Engineer: The target is a DUF6388 family protein from Delftia: MTKTLLSKEQCDLGYQRFLEHDQQARARVDSMTEQTAVALGMSLDEVRRIETYRAFSDRASTLGVDQFEYLLEFAVPDAEERRKIQQAQKDATSEALGL
The starting binder is an antibody Fv: VH: EVQLQESGPSLVKPSQTLSLTCSVTGDSISFLFDSWIRKFPGNKLEYMGYIFGSGRTYYHPSLKSRISITRDTSKNQYYLQLNSVTTEDTATYYCASGDFEVWGAGTTVTVSS VL: DIVLTQSPATLSVTPGDSVSLSCRASQSVDDYLHWYQQKSHESPRLLIKYASTLESGIPSRFSGSGSGTDFTLSINSVETEDFGMYFCQQDYEQLVTFGGGTKLEIK

This is the structural model for those sequences.
């Protein structure tokens, strides 16, 4: 599987905008406290980052959408740019499969 | 500010195809699932389906054989086609943003001979 | 399908009364439950998102509570502009569904 065609900065922005959009997911991440982080032997930032990835993955699953496609909607606000990136991803997938 | 407006015929004959357009205007917003919803006489609301930013579609299972949702990004429009309509398709049709914060005004379509 | 059952079907009140409208889901929808008002000849208007978050511009006499399967929309001191239909809606999963509605009418 080809790695995502989004930069780290675009991915980070995408997850941030996801949490701004989905208040249930935001509440789930916010429920991670310093006490939780200490119990897990992690920093609060790490715990919340991991919980963000989990909340995102779970939401995409319940909505029945591909995680990359879902992240792209948040990461890239310009519709034409999203379409180009989505096409590039489809082309990369087709190439990997020999189509 | 994002605004949505439905357009299309108000009267369609049975067995014909209902075709509606949703025109989107205003500033760009982040939303995910360009949707069609209809309200039947008697105030029952039915989610019909969406077209996602990637072009992937989802359709209500009861409509899957006769519905098509498409988009033209150059015109900032998306479309509903419903084939082989019957009088039971008489409803007010709405387009809505994916989070349903913004709805069109609605267009009433009557299916009658 | 996740079925949303609203009760009562009709609620007749006098302006100034306080009311509660019920929405019950056939399975848990977490907090992915939203409330809409629809007046005659208008499109639905979002009132409450995520069970309890008041949408910007909505009067504070509206409030929402619940999680999972049991949800309540409350209106403190009903005003004449509040009469109309109220729907709950879930987007927990891909197939969005709406409740059957509660009609709030003048007594």
């Amino acid at each position: 599987m080809t790695k995502t065609l989004l930069s780290k900065e675009q991915c980070d922005l995408g997850y941030q905008r996801f949490l701004e959009h989905d208040q249930q997911a935001r509440a789930r991440v916010d429920s991670m406290t310093e006490q939780t982080a200490v119990a897990l032997g992690m920093s609060l930032d790490e715990v919340r980052r991991i919980e963000t990835y989990r909340a995102f993955s779970d939401r995409a699953s319940t909505l029945g959408v591909d995680q990359f496609e879902y992240l792209l909607e948040f990461a890239v606000p310009d519709a034409e740019e999203r379409r180009k990136i989505q096409q590039a991803q489809k082309d990369a997938t087709s190439e990997a499969l020999g189509l | 500010e994002v605004q949505l407006q439905e357009s299309g015929p108000s009267l369609v004959k049975p067995s014909q195809t209902l075709s509606l357009t949703c025109s989107v205007t205003g500033d760009s917003i982040s939303f995910l699932f360009d949707s069609w919803i209809r309200k039947f006489p008697g105030n029952k609301l039915e989610y019909m389906g969406y077209i996602f930013g990637s072009g992937r579609t989802y359709y209500h299972p009861s409509l899957k054989s006769r519905i098509s949702i498409t988009r033209d990004t150059s015109k900032n429009q998306y479309y509903l086609q419903l084939n082989s309509v019957t009088t039971e398709d008489t409803a007010t049709y709405y387009c809505a943003s994916g989070d349903f914060e913004v709805w069109g005004a609605g267009t009433t379509v009557t299916v009658s001979s | 399908d996740i079925v949303l059952t609203q009760s009562p079907a009709t609620l007749s009140v006098t302006p100034g009364d306080s009311v509660s409208l019920s929405c019950r889901a056939s399975q848990s929808v977490d907090d992915y439950l939203h409330w809409y008002q629809q007046k005659s000849h208008e499109s639905p208007r979002l009132l409450i998102k995520y069970a309890s978050t008041l949408e910007s511009g909505i009067p504070s006499r509206f409030s929402g509570s619940g999680s999972g399967t049991d949800f309540t929309l409350s209106i403190n001191s009903v005003e004449t502009e509040d009469f109309g239909m109220y729907f709950c809606q879930q987007d927990y999963e891909q197939l969005v569904t709406f409740g059957g509605g509660t009609k709030l009418e003048i007594k």
Where does it sit?

Analyst: On a mostly helical surface that includes His21 to Gln24, Arg59 to Asp66, and Glu69 to Phe74. Numbering is sequential along each chain; binder residues are marked VH or VL, and unmarked ones are the target's. All structures and outcomes here are computed, plausible but unmeasured.

Engineer: How does VH leucine 32 to histidine, with VH phenylalanine 33 to asparagine, look for binding?

Analyst: Poor; predicted binding deteriorates sharply, and the design has no reliable placement. In the baseline, these CDR-H1 residues cover a largely hydrophobic patch: VH Leu32 lies against His21, Tyr70, Glu73 and Phe74, and VH Phe33 against Leu63 and Val65. Polar replacements probably suit it badly.

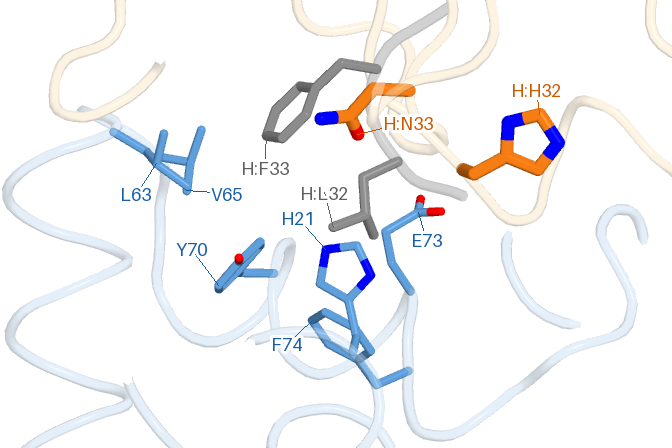
VH leucine 32 to histidine and phenylalanine 33 to asparagine, overlaid near Leu63, Tyr70 and Phe74, with old side chains gray, new ones orange and target residues blue. Throughout, dashed lines are the polar contacts of just the one model drawn; some don't hold up in repeat predictions, and the text doesn't count them.

Engineer: What consequence does VL tyrosine 32 to threonine have?

Analyst: Predicted binding becomes much weaker, with no dependable pose. This CDR-L1 tyrosine hydrogen-bonds to Asp22 and rests against Asp22, Gln24 and Arg59. Threonine keeps a hydroxyl but probably lacks the reach.

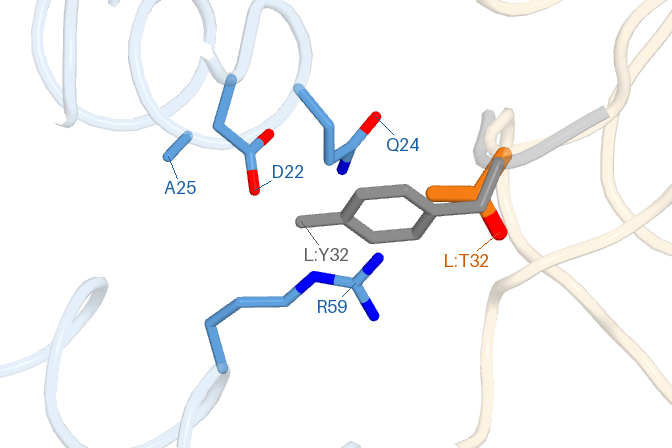
VL tyrosine 32 to threonine, overlaid near Asp22, Gln24 and Arg59.

Engineer: What would you expect from VH phenylalanine 52 to tyrosine with VL glutamine 94 to glutamate?

Analyst: Expect far weaker binding, with the placement uncertain. VH Phe52, in CDR-H2, nestles against Glu69, Tyr70 and Glu73, where an added hydroxyl may not fit. VL Gln94, in CDR-L3, hydrogen-bonds to the Leu63 backbone, and glutamate cannot donate such a bond. Either could be responsible.

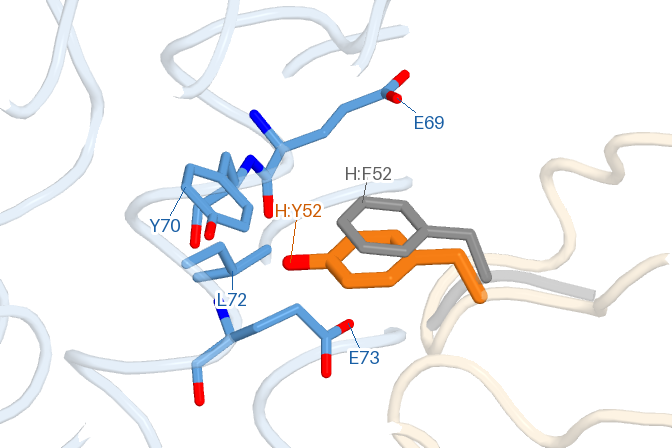
VH phenylalanine 52 to tyrosine, overlaid near Glu69, Tyr70 and Glu73.

Engineer: Is the design with VL aspartate 30 to serine and VL tyrosine 32 to phenylalanine stronger than the baseline?

Analyst: No, it is predicted to be much weaker, and no clear pose emerges. Phenylalanine keeps the ring but cannot hydrogen-bond to Asp22, which suggests the hydroxyl matters. However, VL Asp30, which touches Gln24, changes too.

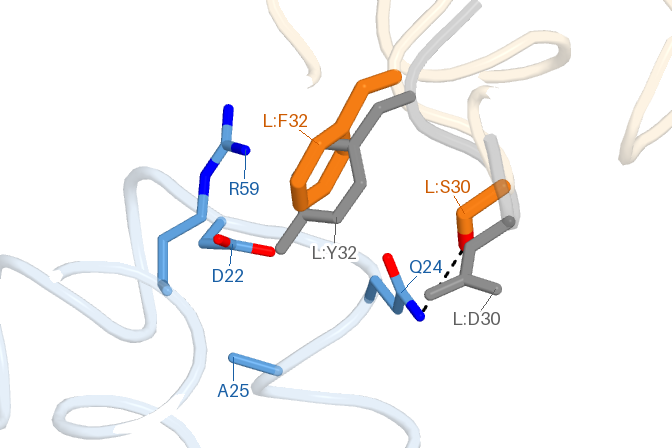
VL aspartate 30 to serine and tyrosine 32 to phenylalanine, near Asp22, Gln24 and Arg59.

Engineer: Is VL tyrosine 32 to glutamate better, worse or the same?

Analyst: Far worse in the prediction, without a trustworthy pose. Glutamate might seem a partner for Arg59, but it removes the ring and would put negative charge near Asp22.

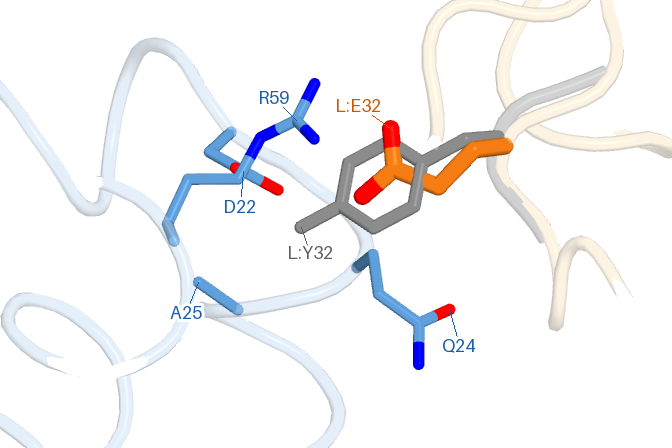
VL tyrosine 32 to glutamate, overlaid near Asp22 and Arg59.

Engineer: How does VH arginine 56 to aspartate look, with VL glutamate 93 to lysine?

Analyst: Poor; modelled binding drops steeply and the pose is unresolved. VH Arg56, in CDR-H2, forms a salt bridge with Glu69 and hydrogen-bonds to the Gly64 backbone, whereas aspartate would likely repel Glu69. VL Glu93 only grazes Arg59, Thr62 and Leu63, though lysine near Arg59 could also cost something.

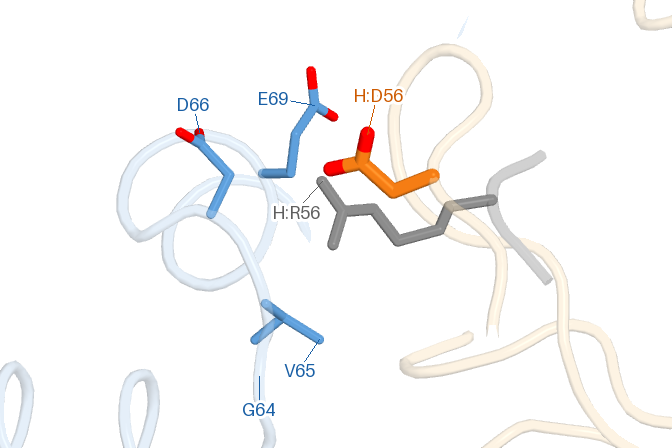
VH arginine 56 to aspartate, near Gly64, Asp66 and Glu69.

Engineer: What follows from VH phenylalanine 31 to proline with VL tyrosine 32 to methionine?

Analyst: Predicted binding becomes far weaker, with no settled placement. Methionine offers neither the ring nor the hydroxyl for Asp22. VH Phe31 only brushes Glu73, but proline could also distort CDR-H1.

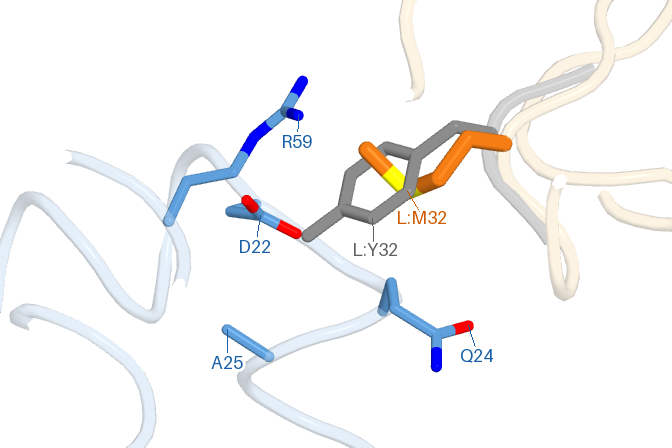
VL tyrosine 32 to methionine, overlaid near Asp22, Gln24 and Arg59.

Engineer: What would you expect from VH phenylalanine 52 to histidine with VH arginine 56 to asparagine?

Analyst: Expect weaker binding. VH His52 meets Val65 and Glu69 but gives up Tyr70 and Glu73. VH Asn56 makes no lasting contact, so the salt bridge and the Gly64 bond go, and VH Ser54 loses its hydrogen bond to Glu69. Together, the shorter side chains seem to loosen CDR-H2.

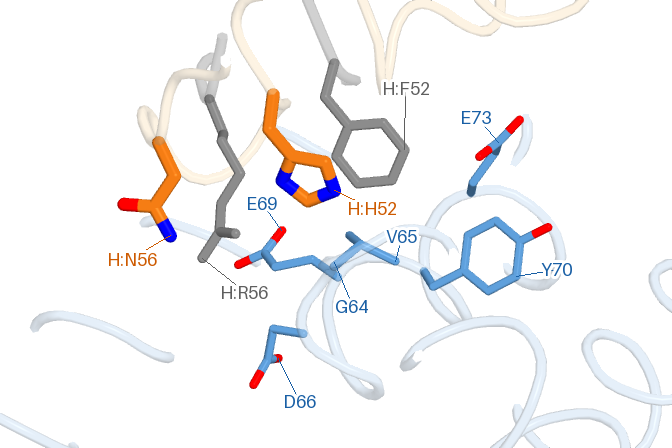
VH phenylalanine 52 to histidine and arginine 56 to asparagine, near Val65, Glu69 and Tyr70.

Engineer: Does VL aspartate 31 to tyrosine, with VL tyrosine 32 to threonine, beat the baseline?

Analyst: No, computed binding is much weaker and the pose uncertain. VL Asp31 makes a backbone hydrogen bond to Gln24. The threonine is already very costly alone, so we learn only that a neighboring tyrosine does not rescue it.

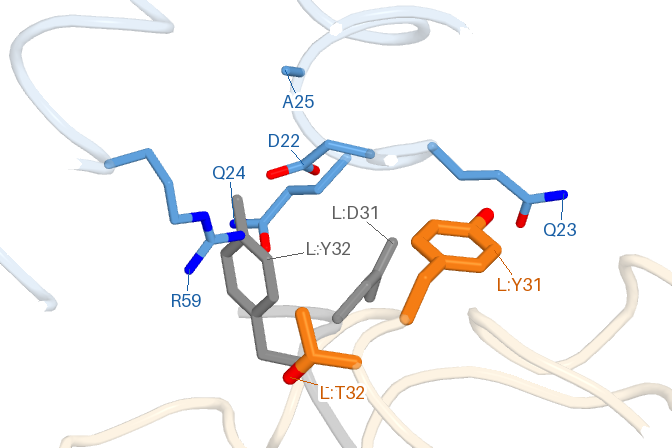
VL aspartate 31 to tyrosine and tyrosine 32 to threonine, near Asp22 and Gln24.

Engineer: Is VL threonine 53 to serine better, worse or the same?

Analyst: About the same, as modelled. Serine keeps this CDR-L2 position's hydrogen bond to Gln23 but loses the packing against it, so the methyl group appears dispensable. The baseline keeps threonine.

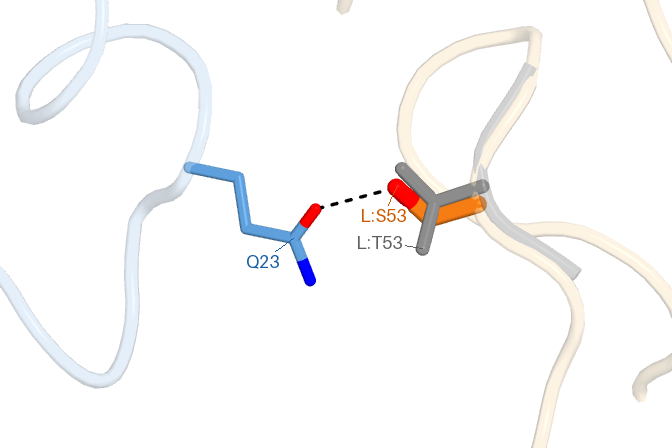
VL threonine 53 to serine, beside Gln23.

Engineer: How does VH serine 54 to alanine look?

Analyst: Promising: predicted binding improves, and this becomes the baseline. The serine touches and hydrogen-bonds to Glu69, with a backbone bond to Lys90. Alanine instead makes a backbone bond to Glu69 and rests against Gln86. A small nonpolar side chain may let CDR-H2 seat better.

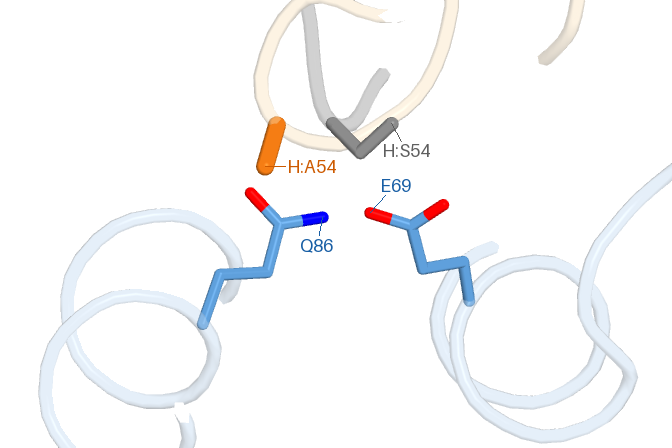
VH serine 54 to alanine, with Glu69 and Gln86.

Engineer: What consequence do VH isoleucine 29 to aspartate and VL aspartate 31 to serine have?

Analyst: Predicted binding becomes stronger, and both join VH Ala54 in the baseline. VL Ser31 keeps the backbone bond to Gln24 and adds a side-chain hydrogen bond to it. VH position 29 merely trades a faint contact with Ala79 for one with Pro77. The added bond is a plausible cause, but neither substitution appears alone.

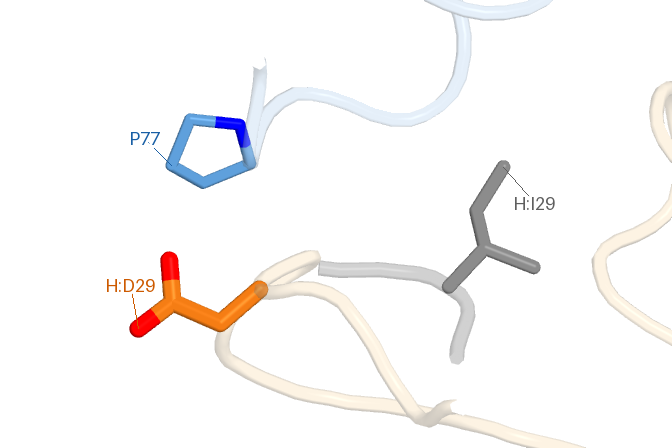
VH isoleucine 29 to aspartate near Pro77, with the old binder overlaid on the new pose.

Engineer: What would you expect from VL aspartate 91 to asparagine with VL glutamine 94 to aspartate?

Analyst: Expect much weaker binding, with no convincing pose. Neutral asparagine cannot keep the salt bridge from VL Asp91 to Arg59. At VL position 94, aspartate is shorter and cannot donate to the Leu63 backbone. Both CDR-L3 changes may contribute.

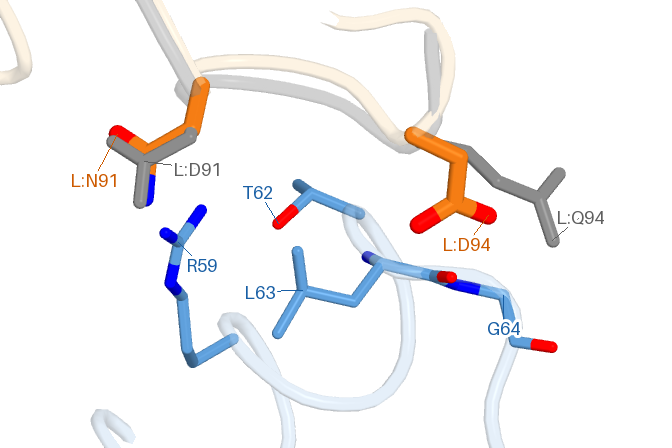
VL aspartate 91 to asparagine and glutamine 94 to aspartate, overlaid near Arg59 and Leu63.

Engineer: Is VH phenylalanine 31 to histidine stronger than the baseline?

Analyst: No, predicted binding is roughly equivalent. Both rings only skim Glu73, so the baseline stands.

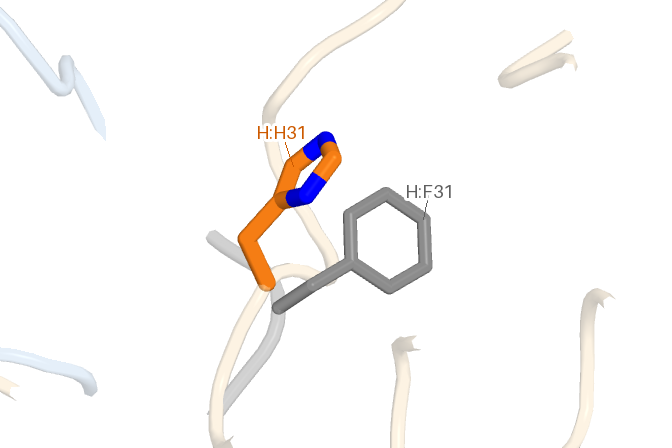
VH phenylalanine 31 to histidine, with no target residue close enough to draw.

Engineer: Is VH phenylalanine 31 to tyrosine better, worse or the same?

Analyst: Much the same in the prediction, and it is not kept. The hydroxyl finds no target partner, and contact with Glu73 stays marginal.

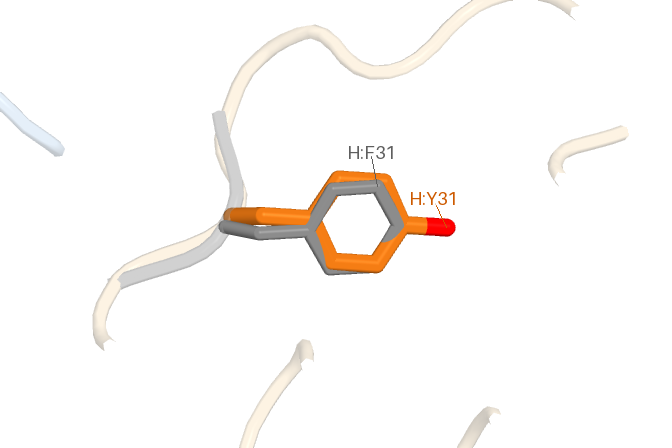
VH phenylalanine 31 to tyrosine, without nearby target residues.

Engineer: How does VH phenylalanine 31 to serine look?

Analyst: Unremarkable, with modelled binding about unchanged. Serine just brushes Glu73 and Arg82. Phenylalanine stays, though its ring apparently adds little.

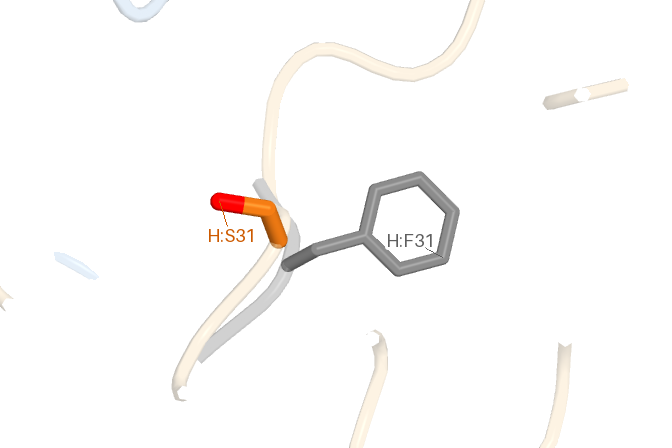
VH phenylalanine 31 to serine, with no target residue in close range.

Engineer: What follows from VH phenylalanine 33 to histidine with VL aspartate 91 to histidine?

Analyst: Predicted binding becomes weaker. VH Phe33 now covers Leu63, Val65 and Tyr70, whereas histidine hardly reaches Val65, and VH Leu32 also loses Phe74. VL His91 keeps the backbone bond to Arg59 and touches Leu63, but forfeits the salt bridge. Lost packing and lost charge pairing could both matter.

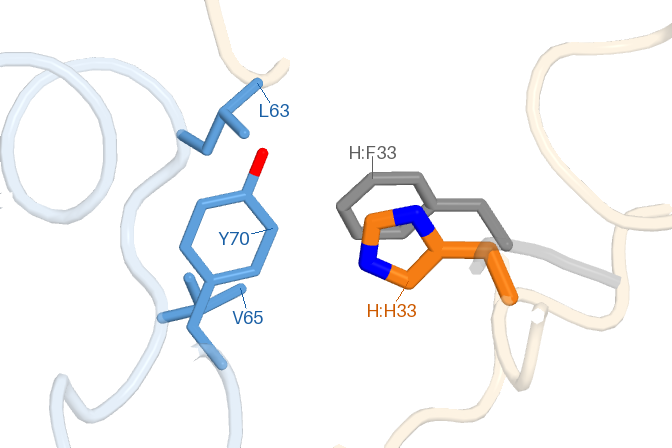
VH phenylalanine 33 to histidine, near Leu63, Val65 and Tyr70.

Engineer: What would you expect from VH phenylalanine 52 to tryptophan with VL tyrosine 50 to serine?

Analyst: Expect weaker binding. Tryptophan retains phenylalanine's contacts with Val65, Glu69, Tyr70 and Glu73. In CDR-L2, VL Ser50 still touches Gln23 but loses tyrosine's packing on Asp22 and its hydrogen bond to the His21 backbone. VH Phe33 also loses Tyr70, and VL Gln94 its Leu63 bond. The serine is a suspect, but the larger ring may shift the interface too.

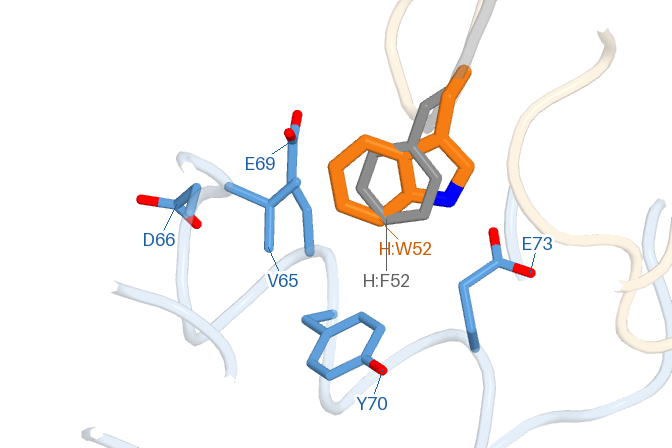
VH phenylalanine 52 to tryptophan, near Val65, Glu69, Tyr70 and Glu73.

Engineer: Which design is best overall?

Analyst: The one with VH serine 54 to alanine, VH isoleucine 29 to aspartate and VL aspartate 31 to serine. It is predicted to bind far better than the start, with a confidently modelled interface: VH: EVQLQESGPSLVKPSQTLSLTCSVTGDSDSFLFDSWIRKFPGNKLEYMGYIFGAGRTYYHPSLKSRISITRDTSKNQYYLQLNSVTTEDTATYYCASGDFEVWGAGTTVTVSS VL: DIVLTQSPATLSVTPGDSVSLSCRASQSVDSYLHWYQQKSHESPRLLIKYASTLESGIPSRFSGSGSGTDFTLSINSVETEDFGMYFCQQDYEQLVTFGGGTKLEIK

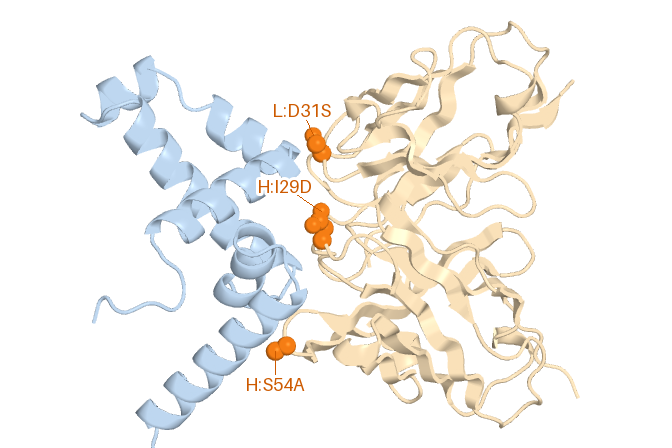
The final complex, with the target pale blue, the binder pale orange and the changed side chains as orange spheres.

Engineer: What does this target want from a binder?

Analyst: The predictions favor hydrophobic VH Leu32, Phe33 and Phe52 over the patch around Leu63, Val65, Tyr70 and Phe74, along with salt bridges from VH Arg56 to Glu69 and VL Asp91 to Arg59. They also favor VL Tyr50 and Gln94 bonding to the target's backbone. All these preferences come from paired substitutions.

Single substitutions support tyrosine at VL 32, reaching Asp22, and small, nonpolar alanine at VH 54. Serine at VL 31, bonding to Gln24, is favored in combination with VH Asp29. VL 53 accepts either small hydroxyl side chain, and VH 31 tolerates histidine, tyrosine or serine.

The predictions argue against replacing VL Tyr32, making the hydrophobic contacts polar, breaking either salt bridge, or putting an acid at VL 94.